# Mutating a minibinder against a DUF559 domain-containing protein

Target, a DUF559 domain-containing protein from Pseudomonadota: MTKEPTDFARQLRQRETHAEKLLWKRLRGGRLDGLKFRRQHPVGRYFADFACESARLIVELDGGVHDQDDTHLNDHVRQQEIEALGWFVLRFRNEQVTVALDTVLDAIRVQAQMAVTVSSHPPVG

Starting binder, 79 residues: NKSGEISPEIIEIGETVIVSLIRLLEGGQEEELKKLRKAMKKGKKKKVIKLLSKMMKKVKDDSAAYQMMKRFKKLLEAQ

Predicted starting complex, target first:
Amino acid sequence: MTKEPTDFARQLRQRETHAEKLLWKRLRGGRLDGLKFRRQHPVGRYFADFACESARLIVELDGGVHDQDDTHLNDHVRQQEIEALGWFVLRFRNEQVTVALDTVLDAIRVQAQMAVTVSSHPPVG
Amino acid sequence: NKSGEISPEIIEIGETVIVSLIRLLEGGQEEELKKLRKAMKKGKKKKVIKLLSKMMKKVKDDSAAYQMMKRFKKLLEAQ
């Protein structure tokens, strides 16, 4: 007879899923300024929570349990690898999504706007 | 641009960046944000970059505020 997962672990998983669902409701179908996001998008050897190809923007949600030193180092490496592939990464705590969703959406919009501005500076080939 | 000027396009996006930072910092760094807005308005590119670097030291390097400032700083430097 296998042991069931702890109630604590299940509750953390449910909170992470909830924040992802809240954000996706606002991002899907181009609802945020026409930006096209995809969930669980492959980037290198990783899967990004949300990705917008046109803005080269990845949005990641973090439940806070990843504040351990080893977890933080792995997240740093992951972010550097993703950035080396030409992506910009915004990371939000799940609490920011549930408590301050409009702040999260505004930050995503502003970051995407900067991506358009950068694109206008290189020579057009 | 090596003249120290900030292009009008970047000045415009700078205001949206500052508004977003006010929200992301949740009341933190209020005096620095005020100085940043003032320096942007006057087009003082080097001062804006210096202020962004200082403000970035006060937040976690994986936070949205840090990453937004980092990207805006790079946008200014590439000008």

The target site combined a strand (Phe88 to Arg93), a helical face (Thr103 to Thr117) and nearby Glu83. Binder helix 1 lay along the helical face, while helix 4 spanned both face and strand. All mutations were in the binder; residues numbered above 79 belong to the target.

Structures and outcomes alike were computed, with nothing measured in a laboratory. Each variant was built on and compared with the current lead, initially the starting binder, and its mutations were kept only where stated.

## 1. R71Q/L75Y

Binder Arg71 touched target Phe88, Gln111, Met114 and Ala115 and hydrogen-bonded to the Gln111 backbone; Leu75 touched Met114, Thr117 and Val118. With R71Q/L75Y, binding was expected to decrease. Gln71 lost the hydrogen bond and Tyr75 left Met114, either of which may have loosened helix 4.

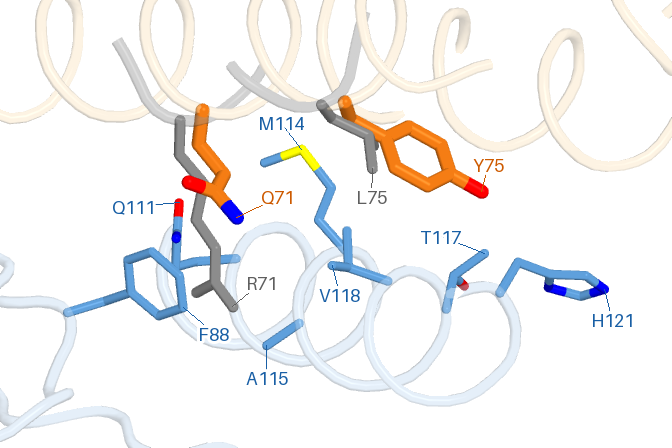
R71Q/L75Y near target Phe88, Gln111 and Met114, with old side chains gray, new ones orange and target residues blue. In every panel, a dashed line is a polar contact in that particular model; the text goes by what most predictions agree on, which may be fewer bonds.

## 2. Q67I/R71Y

Binder Gln67 only grazed the strand and its surroundings, while Arg71 bonded to the target's Gln111 backbone. The variant was predicted to bind far worse. Ile67 met Leu90 and Tyr71 preserved the packing, but that bond and one between binder Ser20 and Asp106 disappeared. Nonpolar contact apparently could not replace them.

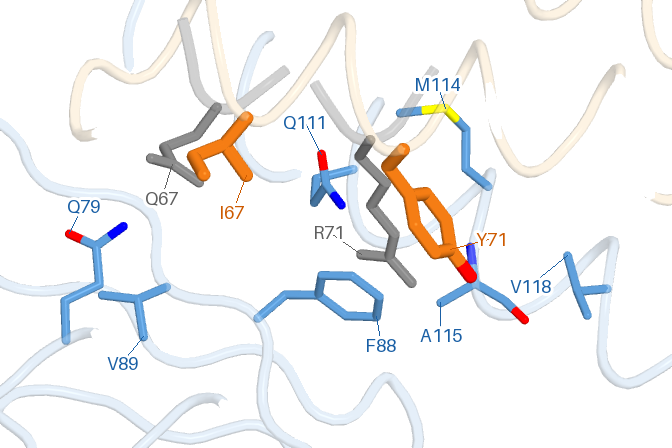
Q67I/R71Y near target Phe88, Val89 and Gln111.

## 3. E9V/F72I

Binder Glu9 brushed target Thr117, and Phe72 rested on Met114. The mutations yielded a binder predicted to grip far less firmly. The binder shifted, bringing Val9 to Glu95 and Val99, while Ile72 had no lasting partner. Helix 1 lost contacts with Thr103, Asp106 and Val110, a plausible cause.

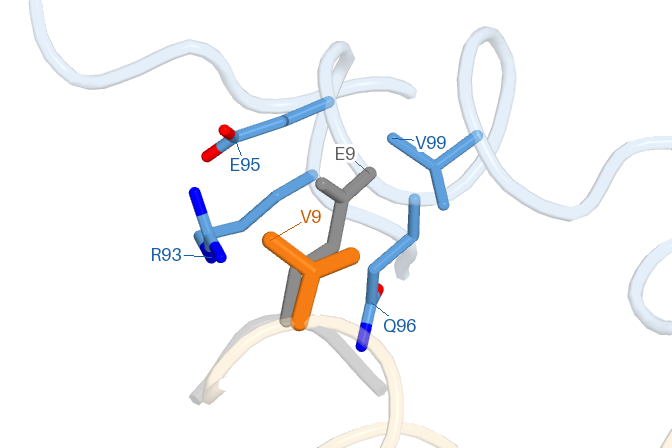
Overlay of E9V near target Glu95 and Val99.

## 4. I13W/L24Y

Binder Ile13 lay against target Gln113 and Met114, and Leu24 against Thr103 and Ala107. The predicted effect on binding was a large reduction. The variant could not be placed reliably, perhaps because one or both aromatic rings crowded the helical face.

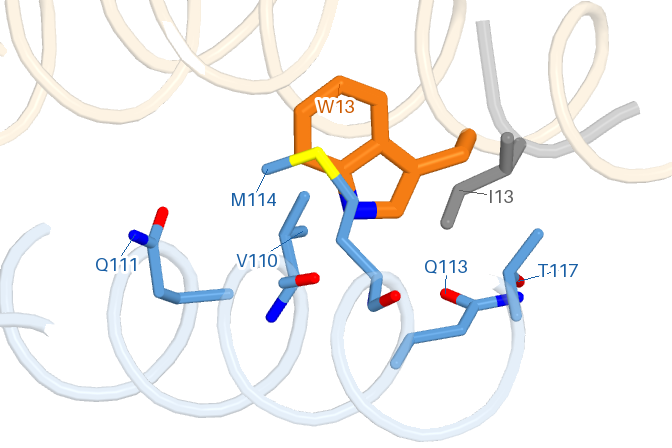
Overlay of I13W near target Gln113 and Met114.

## 5. S63P/Q67T/K74R

Binder Ser63 and Gln67 skimmed the target strand, and Lys74 had no stable contact. With these mutations, binding was expected to increase, and the variant became the current lead.

Pro63 packed against Arg91, Thr67 touched Leu90 and hydrogen-bonded to the Val89 backbone, and Arg74 lay on Phe88. Binder Arg71 added bonds to target Gln111 and the backbone of target Ala55. Fuller engagement of the strand probably helped, although no single mutation could be credited.

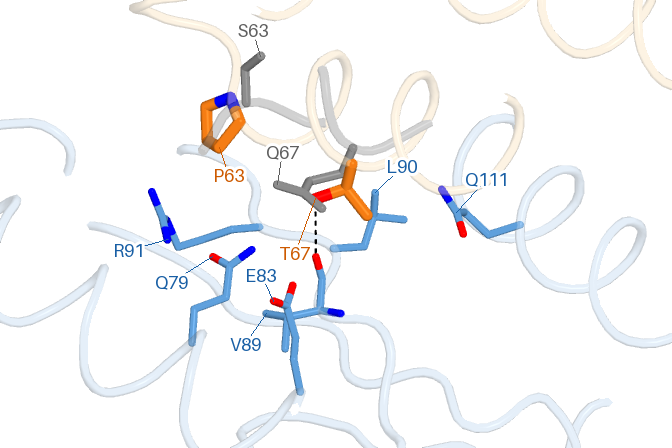
S63P/Q67T near target Val89, Leu90 and Arg91.

## 6. E9A/E15L/K70A

Binder Glu9 now hydrogen-bonded to target His121, Glu15 had no regular partner, and Lys70 formed a salt bridge with Glu83. The variant was expected to bind much worse. None of the replacements held the target, suggesting that at least one lost polar interaction mattered.

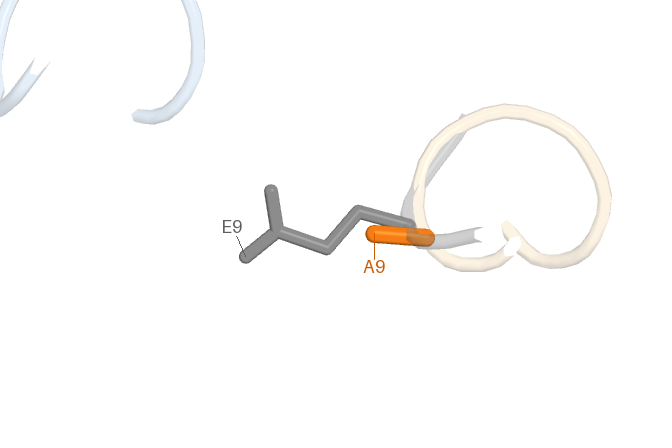
Overlay of E9A, with no target residue near enough to draw.

## 7. R23S/R71K

Binder Arg23 touched target Thr103 and paired with Asp106; Arg71 hydrogen-bonded to target Ala55 and Gln111. The resulting binder was predicted to grip less firmly. Ser23 lost the salt bridge, and Lys71 kept its packing without the hydrogen bonds. Positive charge alone may have been insufficient at position 71.

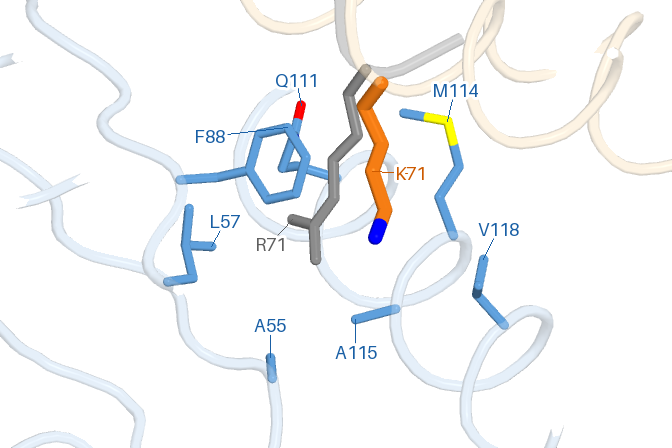
R71K near target Ala55, Phe88 and Gln111.

## 8. A64V/R74K

Binder Ala64 nestled against target Leu90 and Phe92, its backbone bonded to that of Arg91; Arg74 rested on Phe88. The computed effect was a large reduction in binding. No dependable arrangement emerged. Backbone pairing requires a close approach, which branched valine may have obstructed.

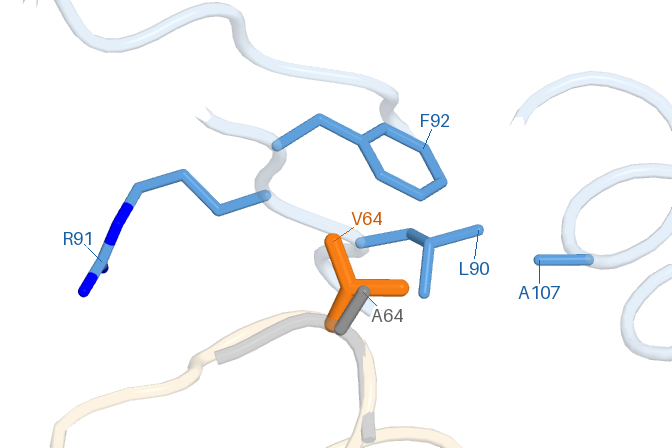
Overlay of A64V near target Leu90, Arg91 and Phe92.

## 9. A64L/F72L

Binder Ala64 adjoined the target strand, and Phe72 touched Met114. With leucine at both positions, binding was expected to decrease sharply. The binder's placement was uncertain; crowding at position 64 was plausible, though losing the aromatic ring could also have contributed.

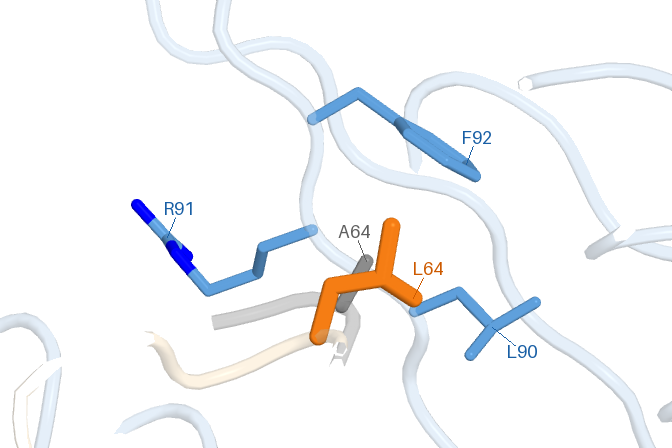
A64L near target Leu90, Arg91 and Phe92.

## 10. M68W/R71Q

Binder Met68 contacted target Ala107, Val110 and Gln111, beside the bonds from Arg71 to target Ala55 and Gln111. The variant was predicted to bind far worse.

Trp68 bonded to the Ala107 backbone, and Gln71 to Glu83 and the Val89 backbone. However, the arginine's bonds vanished, as did that between binder Thr67 and Val89. The new interactions apparently did not repay the rearrangement.

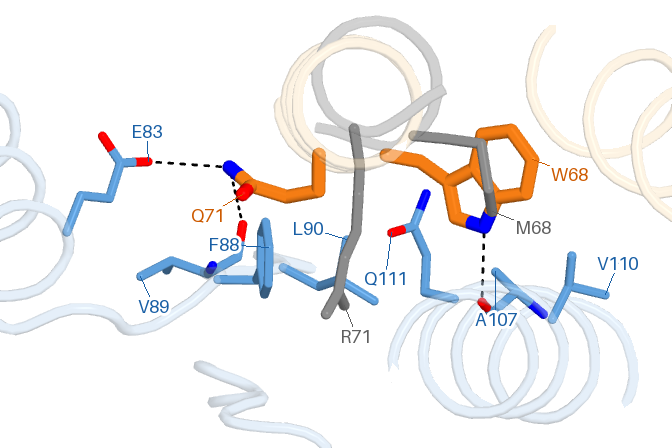
M68W/R71Q near target Glu83, Val89 and Ala107.

## 11. R23K/L75V

Binder Arg23 engaged target Thr103 and Asp106, while Leu75 touched Met114 and Val118. The mutations yielded a binder predicted to grip more firmly, which became the current lead. Lys23 preserved the salt bridge and Val75 still touched Met114. Several other contacts were lost, so the contacts did not explain the gain.

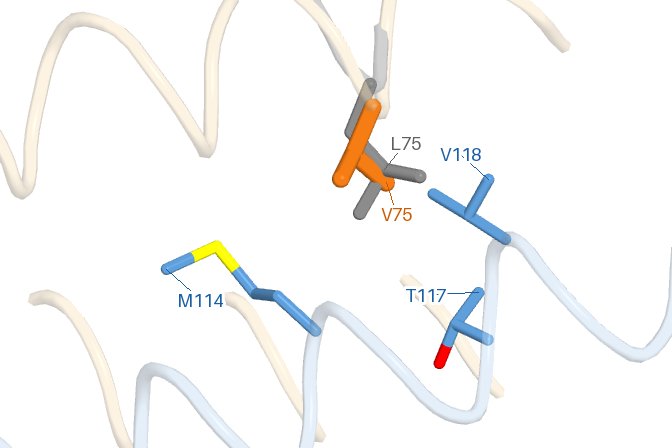
L75V near target Met114, Thr117 and Val118.

## 12. I13N/A64E

Binder Ile13 now touched target Thr117, and Ala64 met Arg91 and Phe92. The modelled effect was a large reduction in binding, with no reliable complex. Asparagine may have weakened nonpolar packing, or glutamate may have forced bulk and charge into a tight space.

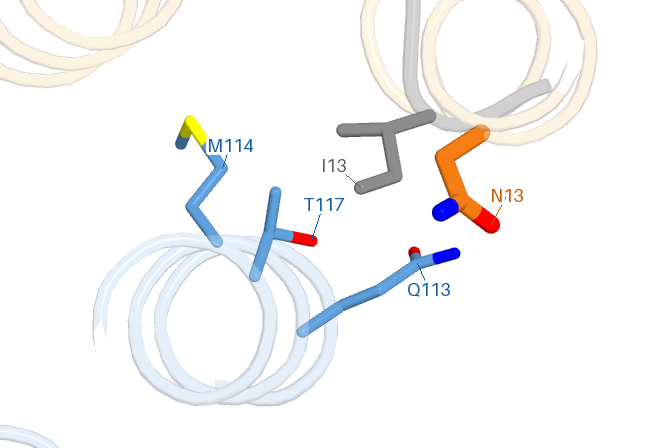
Overlay of I13N near target Met114 and Thr117.

## 13. I13Q/A64W

The same binder residues changed: Ile13 beside target Thr117, and Ala64 beside Arg91 and Phe92. Binding was expected to fall steeply. Again no trustworthy placement emerged, consistent with limited room at position 64, although a polar residue at 13 remained another explanation.

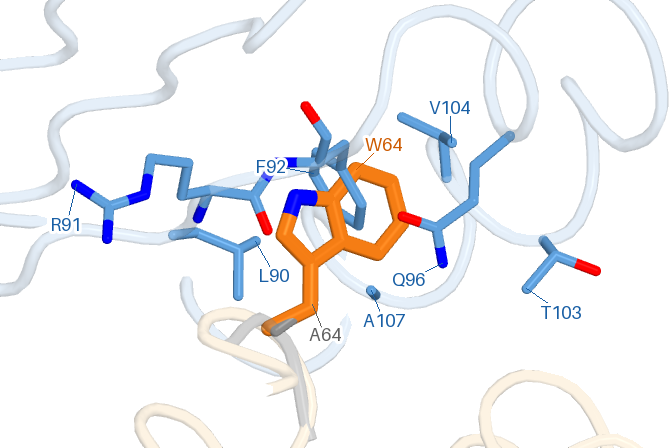
Overlay of A64W near target Leu90, Arg91 and Phe92.

## 14. L24F/K60E/V75L

Binder Leu24 touched target Thr103, Val75 touched Met114, and loop residue Lys60 had no lasting contact. The variant was expected to bind far worse. Phe24 additionally reached Phe92 and Ala107, Leu75 kept Met114, and Glu60 stayed free. Binder Val17, Lys23 and Thr67 each lost packing, suggesting that added bulk disturbed the fit.

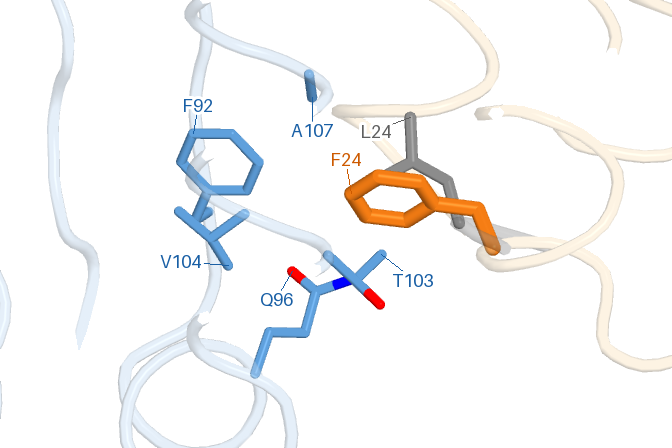
L24F near target Phe92, Thr103 and Ala107.

## 15. D62K/R71N

Binder loop residue Asp62 had no stable partner; Arg71 bonded to target Ala55 and Gln111 and touched Phe88 and Met114. The resulting binder was predicted to grip more firmly and became the current lead.

Asn71 retained Phe88 and hydrogen-bonded to both Gln111 and the Val89 backbone, although binder Thr67 lost its Val89 bond. The short amide seemed suited to bridging strand and helix. Lys62 made no persistent contact, but its reversed charge could have contributed.

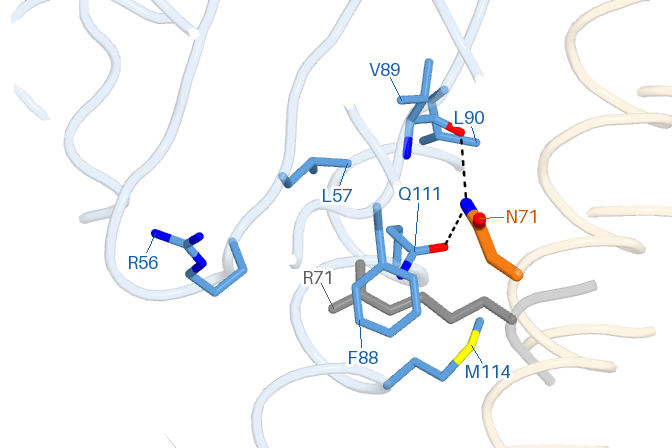
R71N near target Phe88, Val89 and Gln111.

## 16. K62R/N71R

Binder Lys62 was unengaged, while Asn71 bridged target Val89 and Gln111. The predicted effect on binding was roughly neutral, and the current lead stayed. Arg62 remained free, Arg71 bonded to target Ala55 and Gln111, and binder Thr67 regained its Val89 bond. The two networks appeared comparable, cautioning against crediting asparagine alone for the preceding gain.

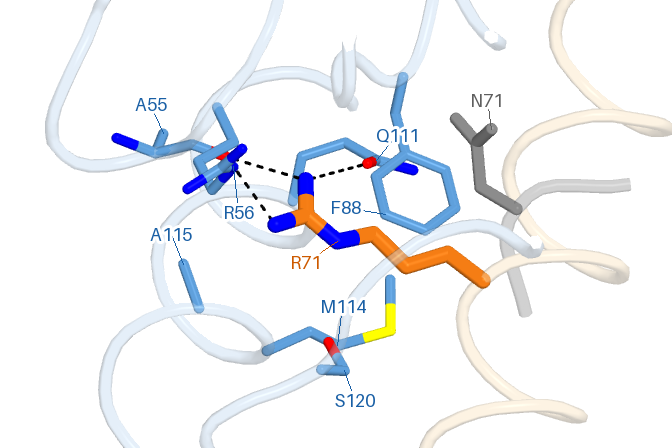
N71R near target Ala55, Phe88 and Gln111.

## 17. I10T/A64H/K70E

Binder Ile10 grazed target Thr117, Ala64 met Arg91 and Phe92, and Lys70 paired with Glu83. Binding was expected to decrease greatly. His64 lost the backbone bond, and neither Thr10 nor Glu70 held the target. Crowding at the strand and repulsion from Glu83 were both plausible.

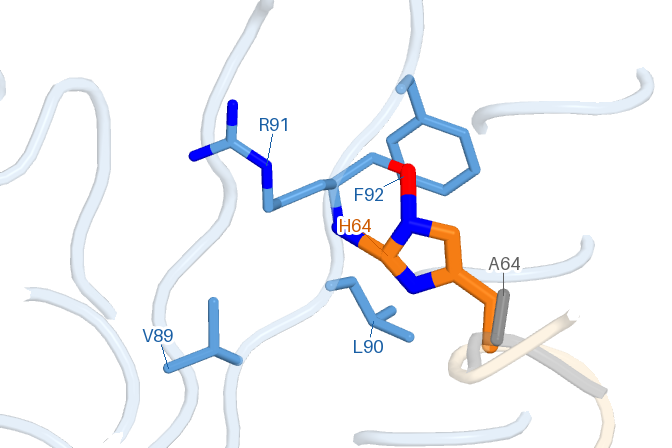
Overlay of A64H near target Arg91 and Phe92.

## 18. T67P/K70R/R74A

Binder Thr67 touched target Leu90 and bonded to the Arg91 backbone. Lys70 and Arg74 paired with Glu83, and Arg74 also engaged Phe88 and the Trp87 backbone. The variant was predicted to bind worse. Arg70 kept its salt bridge, but Pro67, lacking a hydroxyl, retained only packing, and Ala74 lost contact. Those two losses were the likelier causes.

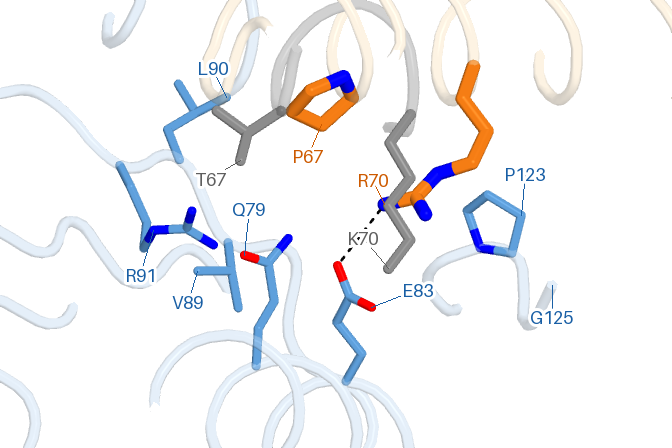
T67P/K70R near target Glu83, Leu90 and Arg91.

## What the target wants from a binder

Variant 15 was best overall, with predicted binding far better than at the start. It carried R23K/D62K/S63P/Q67T/R71N/K74R/L75V.

Final binder: NKSGEISPEIIEIGETVIVSLIKLLEGGQEEELKKLRKAMKKGKKKKVIKLLSKMMKKVKDKPAAYTMMKNFKRVLEAQ

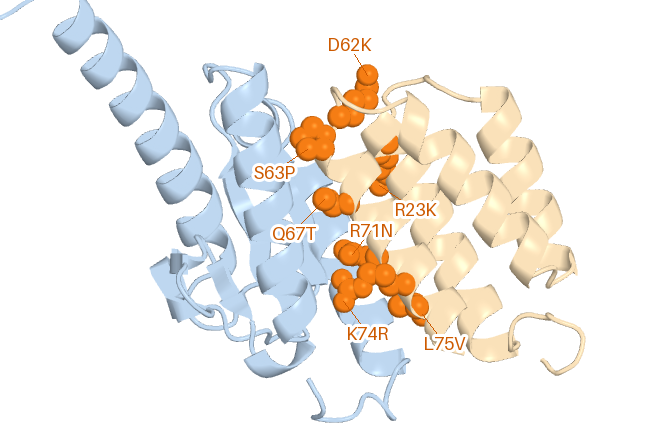
The final complex, with the target pale blue, the binder pale orange and side chains changed from the start as orange spheres.

The predictions favored a helix 4 held close to the target strand: Pro63 against Arg91, a small Ala64 permitting backbone pairing, and a hydrogen-bonding threonine at 67. Position 71 suited asparagine or arginine, each bonding to Gln111. Positive side chains at 70 and 74 complemented Glu83, with Arg74 also reaching Trp87 and Phe88.

Along the target helix, they favored nonpolar binder residues Ile13, Val17, Leu24, Met68, Phe72 and Val75 covering Ala107, Val110 and Met114, plus a positive residue at 23 opposite Asp106.

They disfavored variants that enlarged Ala64, placed aromatic rings at 13, 24, 68, 71 or 75, replaced Phe72, or removed the salt bridges. Because every variant combined mutations, these preferences remained inferences, with a small residue at 64 the most consistently supported.